The starting design was a 122-residue nanobody set against the small subunit of acetolactate synthase from Thermoflavimicrobium, possibly just one domain of it. All structures and outcomes described here were computed, and none were measured.

Target: MRHTVELLMKNKTTALSRVLGLYTRRGLEIDQLTFNEMENPELSHMSITMKCDPSVLDQMVKLLDKQIDVLQVQKV

Starting nanobody: EVQLQASGGGFVQPGGSLRLSCAASGATGNILESGWFRQAPGKEREFVSAIFIFFGYLHYYADSVKGRFTISRDNSKNTVYLQMNSLRAEDTATYYCAWTKKPGPGGVKTYWGQGTQVTVSS

Here is the predicted structure of the unmutated complex.
């Protein structure tokens, strides 16, 4: 089943790389990804969609929420 | 198809207070944030404060206004407020309210209200 998470985060390439690394290290495949600068250029909106069990989704939300440059995570 | 009406600007002495209002009408779906930007003559528009409605109503402030400005929302009136306290000359600007939808194929879509002037002078 496909699940999407959305992130409000700092607009930094290093932050993007760190977020993607969480997926890479766990062997998780991303089906859809967007990364967009907000009107405040210090911030960006990121959307990540993958096929996974709800338990994997909840684990990833907790990991993402702990990242230093991620301000908020929201399940869709 | 979102229309925004900003009000509450004016002239005030340093140390004074003003309250800005932004009333929204039209389609209210897919909102990421509602908030305020400002632009002084000869400067670029800069972020002031926002409520990130999609992200659990997180209140967010530019460093220059933290502790002095408070953003709030009246859900029943679809209105966002900016309470500005301890105003300084540096806060002088035209203030614009903004409503940002979740990104689509063309990126972030932002609707802007007409500006309201805030002037802080002795």
């Amino acid at each position: 089943m496909r699940h999407t998470v959305e992130l409000l985060m700092k607009n930094k390439t290093t932050a993007l790389s760190r977020v993607l690394g969480l997926y890479t290290r766990r062997g998780l495949e991303i089906d859809q990804l967007t990364f967009n600068e907000m009107e405040n250029p210090e911030l960006s909106h990121m959307s990540i969609t993958m096929k996974c069990d709800p338990s994997v989704l909840d684990q990833m939300v907790k990991l993402l929420d702990k990242q230093i440059d991620v301000l908020q995570v929201q399940k869709v | 198809e979102v229309q925004l009406q900003a009000s509450g600007g004016g002239f005030v002495q340093p140390g004074g207070s003003l309250r800005l209002s932004c009333a929204a009408s039209g389609a209210t779906g897919n909102i990421l944030e509602s908030g305020w930007f400002r632009q002084a003559p000869g400067k670029e528009r800069e972020f002031v404060s926002a409520i990130f409605i999609f992200f659990g109503y997180l209140h967010y402030y530019a460093d220059s206004v933290k502790g002095r400005f408070t953003i709030s929302r009246d859900n029943s009136k679809n209105t966002v407020y900016l309470q500005m306290n301890s105003l300084r000359a540096e806060d002088t600007a035209t203030y614009y309210c903004a409503w940002t939808k979740k990104p689509g194929p063309g990126g972030v879509k932002t609707y802007w209200g007409q500006g309201t002037q805030v002037t802080v002078s002795s």

Residues are numbered sequentially along each chain, without an antibody numbering scheme.

The nanobody sat across the target's strands and an adjoining loop. Its CDR2 laid Phe52, Phe54 and Phe55 on a patch that included target Glu6, Leu8, Leu43 and Gln74, while framework Tyr60 hydrogen-bonded to target Lys10. Leu32 in CDR1 and Pro103 in CDR3 flanked target His45, and CDR3's Lys102 formed a salt bridge with target Glu6. Framework Phe37, Phe47 and Trp112 met the target loop at Glu39 and Asn40.

Each mutant was made from the best design so far, called the template, and compared with it.

## Mutant 1: CDR2 and position 100

Phe52Gly, Phe55Tyr and Gly56Ala in CDR2, with Thr100Phe in CDR3, were predicted to impair binding severely. No reliable pose emerged. Glycine removed the ring that had covered target Leu8 and Leu43, a plausible cost, though the other edits may have contributed. The starting design remained the template.

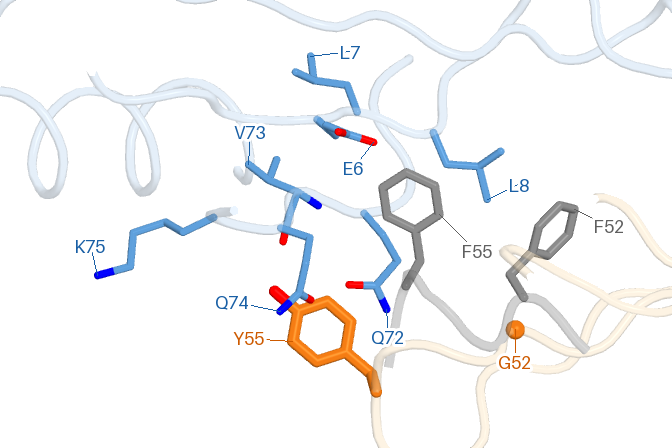
Phe55Tyr and Phe52Gly, overlaid on the earlier pose near target Leu8, Gln72 and Gln74, with old side chains gray, new ones orange and target residues blue. The close-ups each come from a single predicted structure, whose polar contacts are dashed; the text follows the consensus of the predictions, so the two can differ.

## Mutant 2: positions 54, 55 and 108

The calculation disfavored Phe54Tyr and Phe55Met in CDR2 combined with Val108Gln in CDR3. Both phenylalanines had rested against target Glu6 and Gln74, with Phe55 also reaching Leu8 and His45. Trading that ring for a flexible chain may have loosened the fit, but the pose was too uncertain to tell.

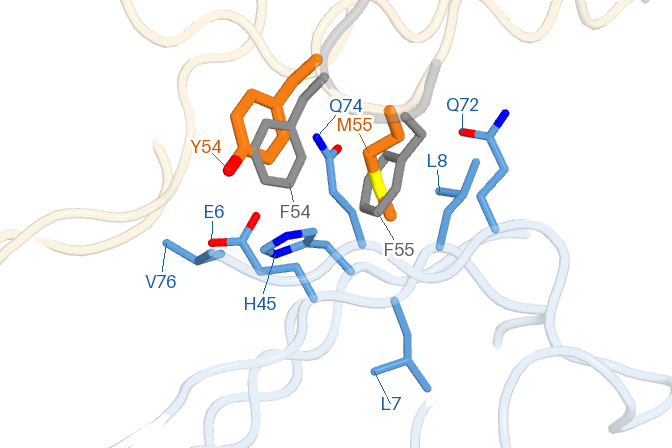
Phe55Met and Phe54Tyr beside target Glu6, Leu8, His45 and Gln74.

## Mutant 3: leucine at 52

With Phe52Leu alone, the modelled interface deteriorated sharply and the nanobody had no dependable placement. Leucine kept the hydrophobic character but lost the broad, flat ring, suggesting that shape mattered against target Leu8 and Leu43.

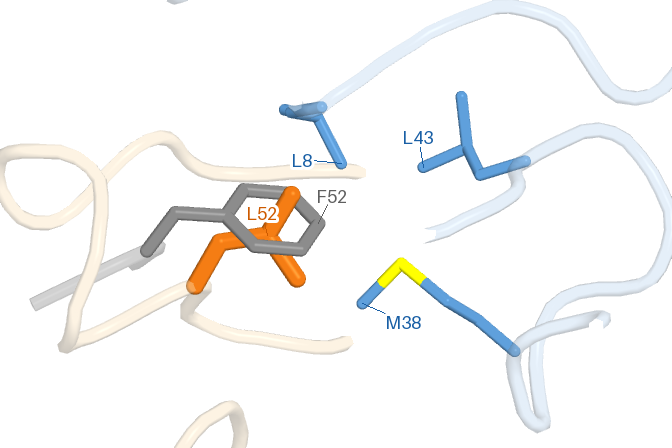
Phe52Leu near target Leu8, Met38 and Leu43.

## Mutant 4: position 52 and CDR3

Phe52Val, Lys102Tyr and Thr110Leu were predicted to destabilize the complex greatly, leaving its geometry unresolved. Besides shrinking residue 52, they removed the charge that paired with target Glu6 and the CDR3 hydroxyl that bonded to target Glu39. These possible costs could not be separated.

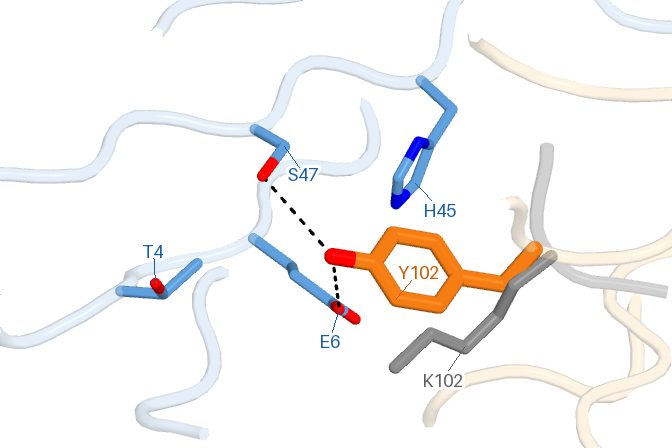
Lys102Tyr near target Glu6 and His45.

## Mutant 5: isoleucine at 52

The Phe52Ile mutant was predicted to bind far worse. It too lacked a trustworthy pose. Branching nearer the backbone than leucine evidently offered no substitute for the ring over target Leu8 and Leu43.

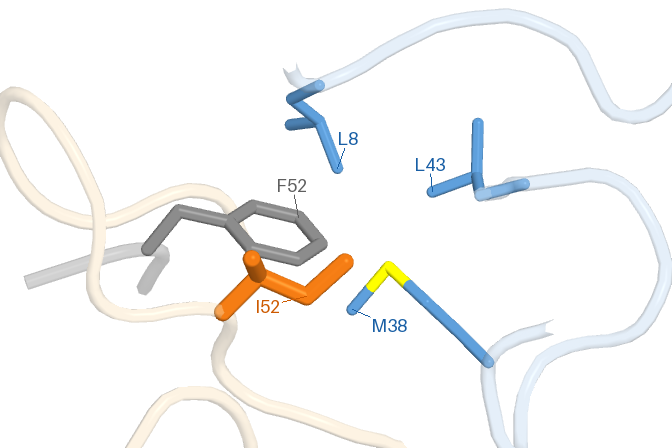
Phe52Ile near target Leu8, Met38 and Leu43.

## Mutant 6: positions 32, 54 and 58

Leu32Ser in CDR1, with Phe54Tyr and Leu58Gln in CDR2, was strongly disfavored by the calculation. Leu32 had nestled against target Met38 and His45, and Leu58 had grazed target Leu8 and Leu71. Making both polar may have weakened hydrophobic contact, although no credible pose was available to check.

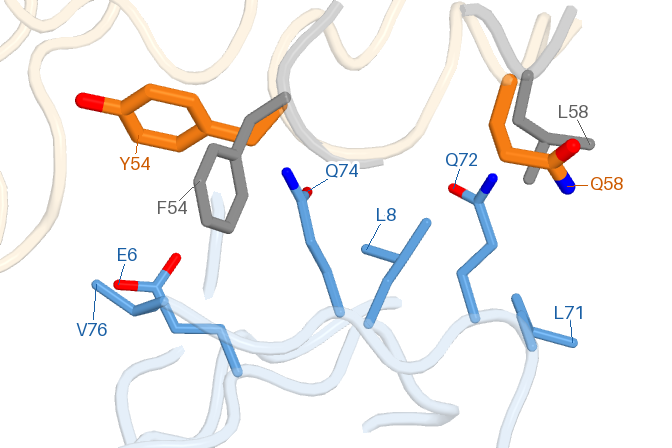
Phe54Tyr and Leu58Gln near target Glu6, Leu8, Leu71 and Gln74.

## Mutant 7: methionine at 52

Phe52Met was predicted to impair binding heavily, again without a settled pose. Even a long, adaptable hydrophobic chain did not replace phenylalanine on target Leu8 and Leu43, strengthening the case for an aromatic ring. The template was still the starting design.

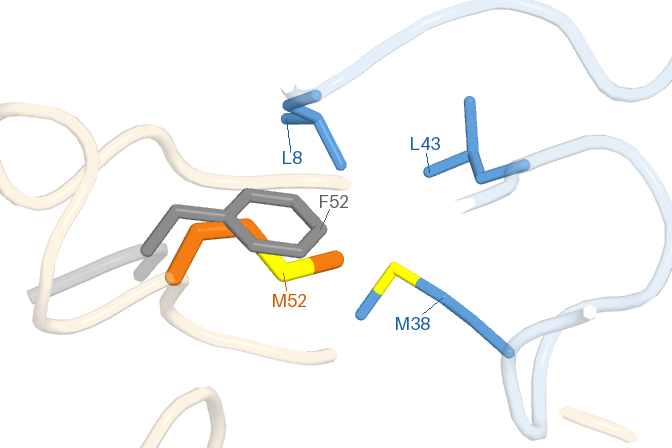
Phe52Met near target Leu8, Met38 and Leu43.

## Mutant 8: leucine at 108

The modelled interface improved with Val108Leu in CDR3. Valine had only brushed target Asn36, Glu37 and Met38, whereas leucine packed against Asn36 and Met38, probably thanks to its longer reach. The binder's Phe52 also gained contact with target Met38. This mutant became the template.

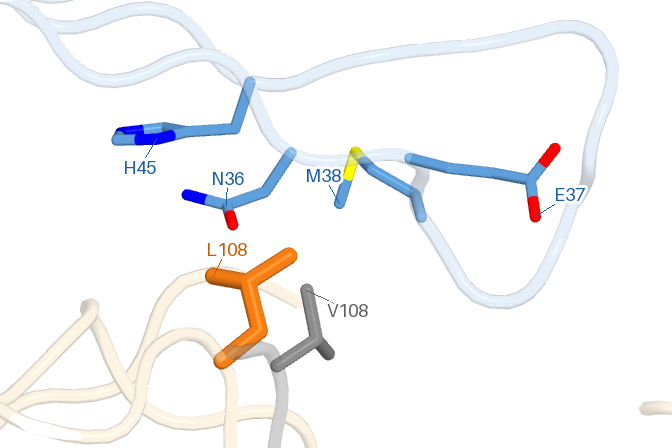
Val108Leu beside target Asn36, Glu37, Met38 and His45.

## Mutant 9: isoleucine at 54

Phe54Ile left predicted binding about the same. The ring's packing on target Glu6 and Gln74 gave way to glancing contact, and the binder lost Leu58's contact with target Gln72 and Tyr60's hydrogen bond to target Lys10. The contacts do not explain why this cost so little. The edit was not kept.

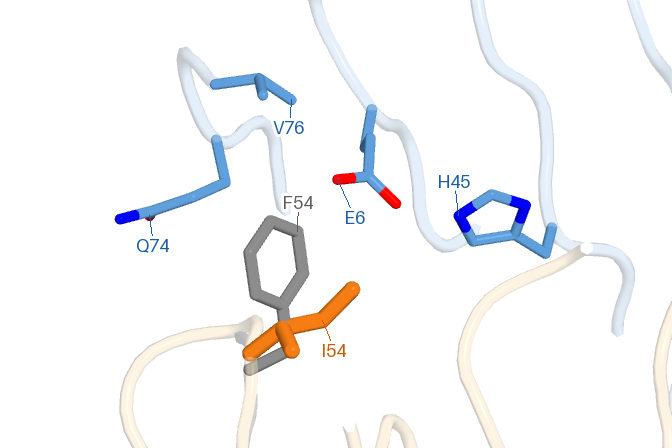
Phe54Ile near target Glu6, His45 and Gln74.

## Mutant 10: paired edits in CDR2 and CDR3

Together, Phe54Ile, Phe55Ser, Lys102Thr and Pro103Leu were predicted to destabilize the complex substantially. The pose shifted. Ile54 made backbone hydrogen bonds to target Gln72 and Gln74, but Ser55 retained little of the old ring's contact.

CDR3 lost its salt bridge to target Glu6, Pro103's packing on target His45, and Leu108's hold on target Asn36 and Met38. Those losses apparently outweighed the gains, which included a salt bridge from framework Arg45 to target Glu39. The template stayed as it was.

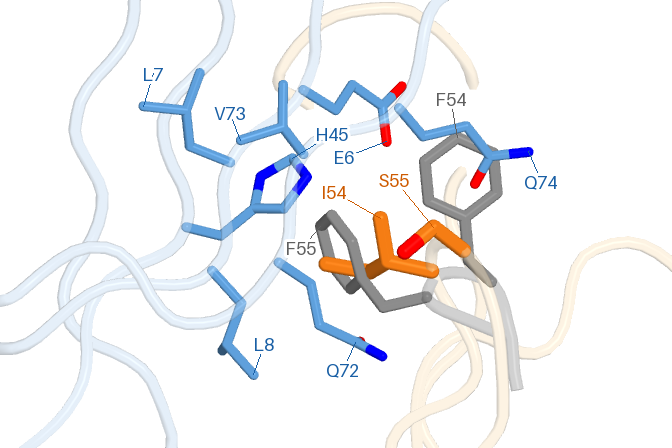
Phe55Ser and Phe54Ile near target Leu8, Gln72, Val73 and Gln74.

## Mutant 11: CDR1 and CDR2

With Leu32Val, Phe52Tyr, Phe54Ile and Phe55Ser, the nanobody was predicted to bind far better. Tyr52 kept the aromatic packing on target Leu8, Met38 and Leu43, while its hydroxyl allowed a hydrogen bond to target Asn40. Ile54 settled against target Glu6, Leu8 and His45, largely where Phe55 had packed. The backbones of Tyr52, Ile54 and Ser55 all bonded to target Gln72.

Val32 touched target Met38 and His45 more lightly than leucine had, and Tyr60 lost contact with target Leu71. However, the binder's Glu33 now bonded to the backbone of target Glu39 and Asn40. Smaller side chains may have let the loops sit closer. Since Ile54 and Ser55 also appeared in mutant 10, context clearly mattered, and no single edit earned the credit. All four entered the template.

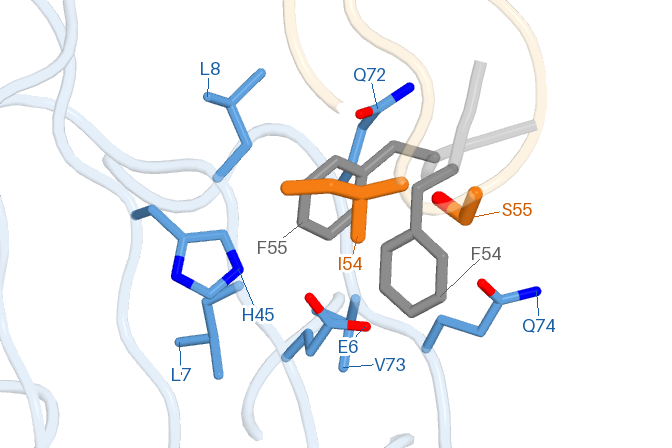
Phe54Ile and Phe55Ser beside target Glu6, Leu8, His45 and Gln72.

## Mutant 12: positions 53, 105 and 110

The calculation favored Ile53Thr in CDR2 together with Pro105Ser and Thr110Ser in CDR3. Residue 53 still only skimmed target Gln72, residue 105 had no lasting target contact, and Ser110 preserved threonine's packing and hydrogen bond with target Glu39. These unchanged contacts left the gain unexplained. All three edits were carried forward.

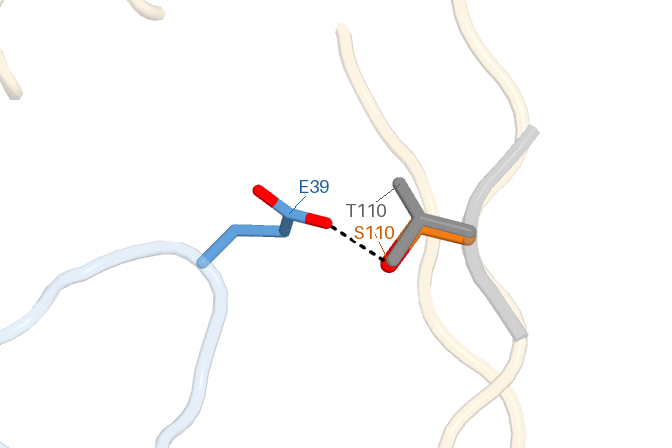
Thr110Ser beside target Glu39.

## Mutant 13: positions 29, 103 and 104

Gly29Ser in CDR1, plus Pro103Leu and Gly104Pro in CDR3, made little difference to the modelled interface. Positions 29 and 104 stayed clear of the target. Leu103 gave up proline's contact with target His45, perhaps offset by new backbone hydrogen bonds from the binder's Gly106 to target Thr34 and Asn36. The template was retained.

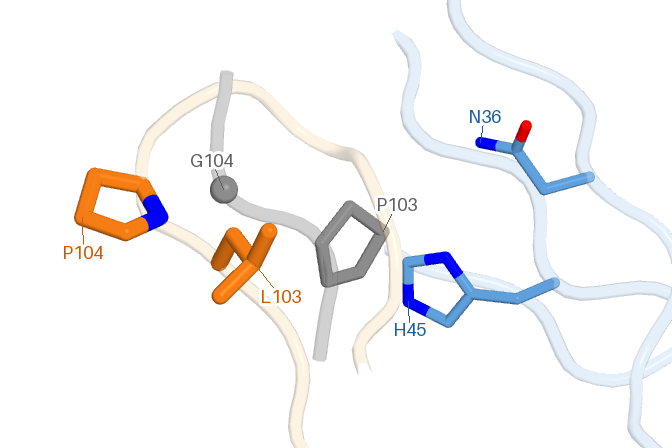
Pro103Leu and Gly104Pro, with target Asn36 and His45.

## Mutant 14: positions 33, 103 and 110

The modelled interface deteriorated badly with Glu33Arg in CDR1 and Pro103Gly and Ser110Thr in CDR3. No convincing pose remained. Glu33 had accepted hydrogen bonds from the backbone of target Glu39 and Asn40, a job arginine's side chain cannot do. That made it a likely cause, although glycine could also have loosened CDR3.

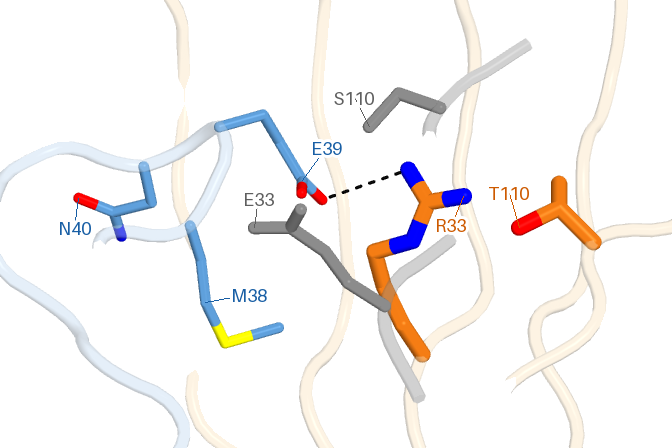
Glu33Arg and Ser110Thr near target Met38, Glu39 and Asn40.

## Mutant 15: positions 52, 55 and 108

Tyr52Arg, Ser55Gly and Leu108Glu were predicted to impair binding drastically. The mutant could not be placed with confidence. It put charges at two positions that had packed around target Met38, where burying them would probably be costly. Glycine also removed the serine side chain that had bonded to the backbone of target Val73.

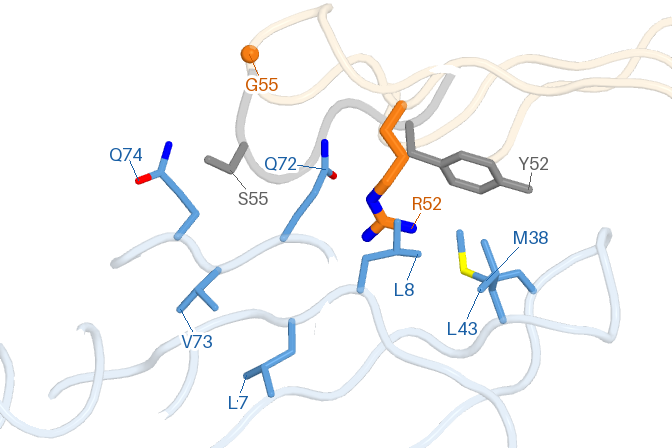
Tyr52Arg and Ser55Gly, overlaid on the earlier pose near target Leu8, Met38, Leu43 and Val73.

## Mutant 16: threonine at 102

Predicted binding was essentially unchanged by Lys102Thr. The salt bridge to target Glu6 disappeared, but threonine packed on target His45, and the binder's Gly106 backbone bonded to target Thr34 and Asn36. The charge pair therefore seemed replaceable in this setting. The template kept lysine.

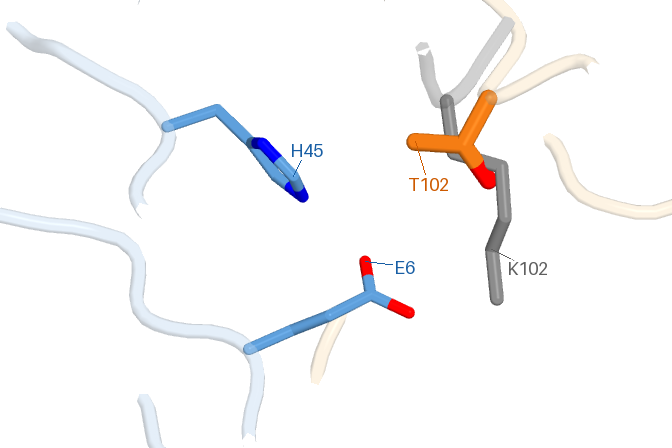
Lys102Thr near target Glu6 and His45.

## Mutant 17: proline at 104

Gly104Pro alone was neither favored nor disfavored by the calculation. Neither residue made steady contact with the target, and the binder's Leu108 lost its contact with target Asn36. Stiffening this part of CDR3 offered no apparent benefit, so glycine stayed.

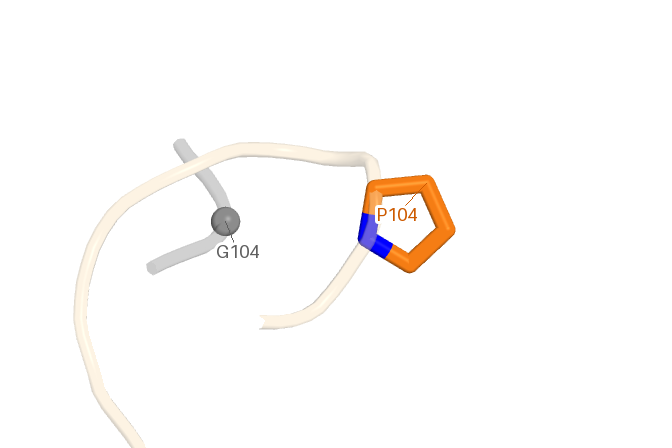
Gly104Pro, with the old binder overlaid on the new pose and no target residue near enough to draw.

## Mutant 18: positions 52, 55, 100 and 110

A mutant carrying Tyr52Trp, Ser55Ala, Thr100Ser and Ser110Pro was predicted to bind much worse, with no reliable pose. Thr100 had been only marginally involved, but the other edits removed hydroxyls that had bonded to target Asn40, Val73 and Glu39. Tryptophan may also have been too bulky. The blame could not be assigned to one edit.

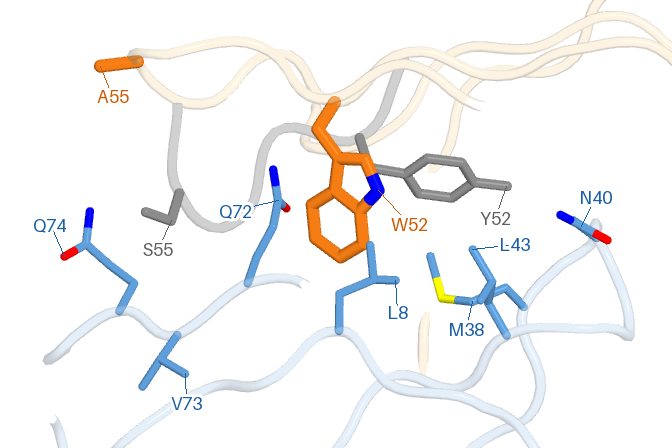
Tyr52Trp and Ser55Ala, overlaid on the earlier pose near target Leu8, Asn40, Leu43 and Val73.

## What this target wants from a binder

The best design was mutant 12, which had a confidently modelled interface and was predicted to bind far better than the start. It carried Leu32Val, Phe52Tyr, Ile53Thr, Phe54Ile, Phe55Ser, Pro105Ser, Val108Leu and Thr110Ser.

Final nanobody: EVQLQASGGGFVQPGGSLRLSCAASGATGNIVESGWFRQAPGKEREFVSAIYTISGYLHYYADSVKGRFTISRDNSKNTVYLQMNSLRAEDTATYYCAWTKKPGSGGLKSYWGQGTQVTVSS

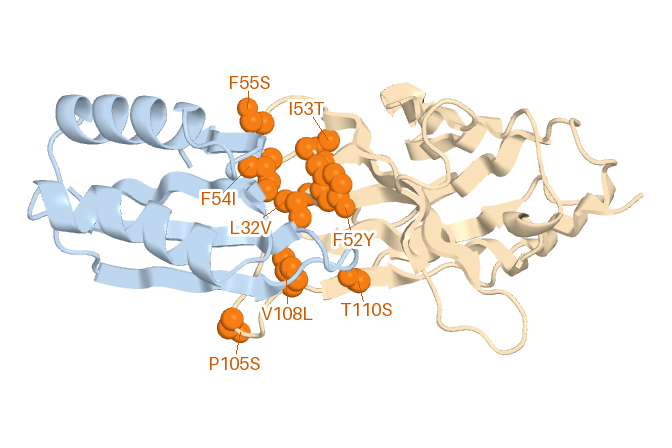
The final complex, with the target pale blue, the binder pale orange and side chains that differ from the start as orange spheres.

The predictions favored an aromatic ring at binder position 52 over target Leu8, Met38 and Leu43, with tyrosine also reaching Asn40. They favored leucine over valine at 108, against target Asn36 and Met38. Alongside Val32 and Tyr52, they favored hydrophobic Ile54 and small, polar Ser55, with the CDR2 backbone bonded to target Gln72.

Polar contacts surrounded this core in the best model. The binder's Glu33 accepted bonds from the target's Glu39–Asn40 backbone, Ser110 offered a hydroxyl to target Glu39, and Tyr60 bonded to target Lys10 and Glu42. Framework Phe37, Phe47 and Trp112 supported the target loop. Binder positions 102 to 104 tolerated some changes in the later template.

The calculations argued most clearly against replacing the ring at 52 with an aliphatic chain. Less certainly, because the edits came in groups, they disfavored charges at 52 and 108, charge reversal at 33, and removing the hydroxyls at 52, 55 and 110 together.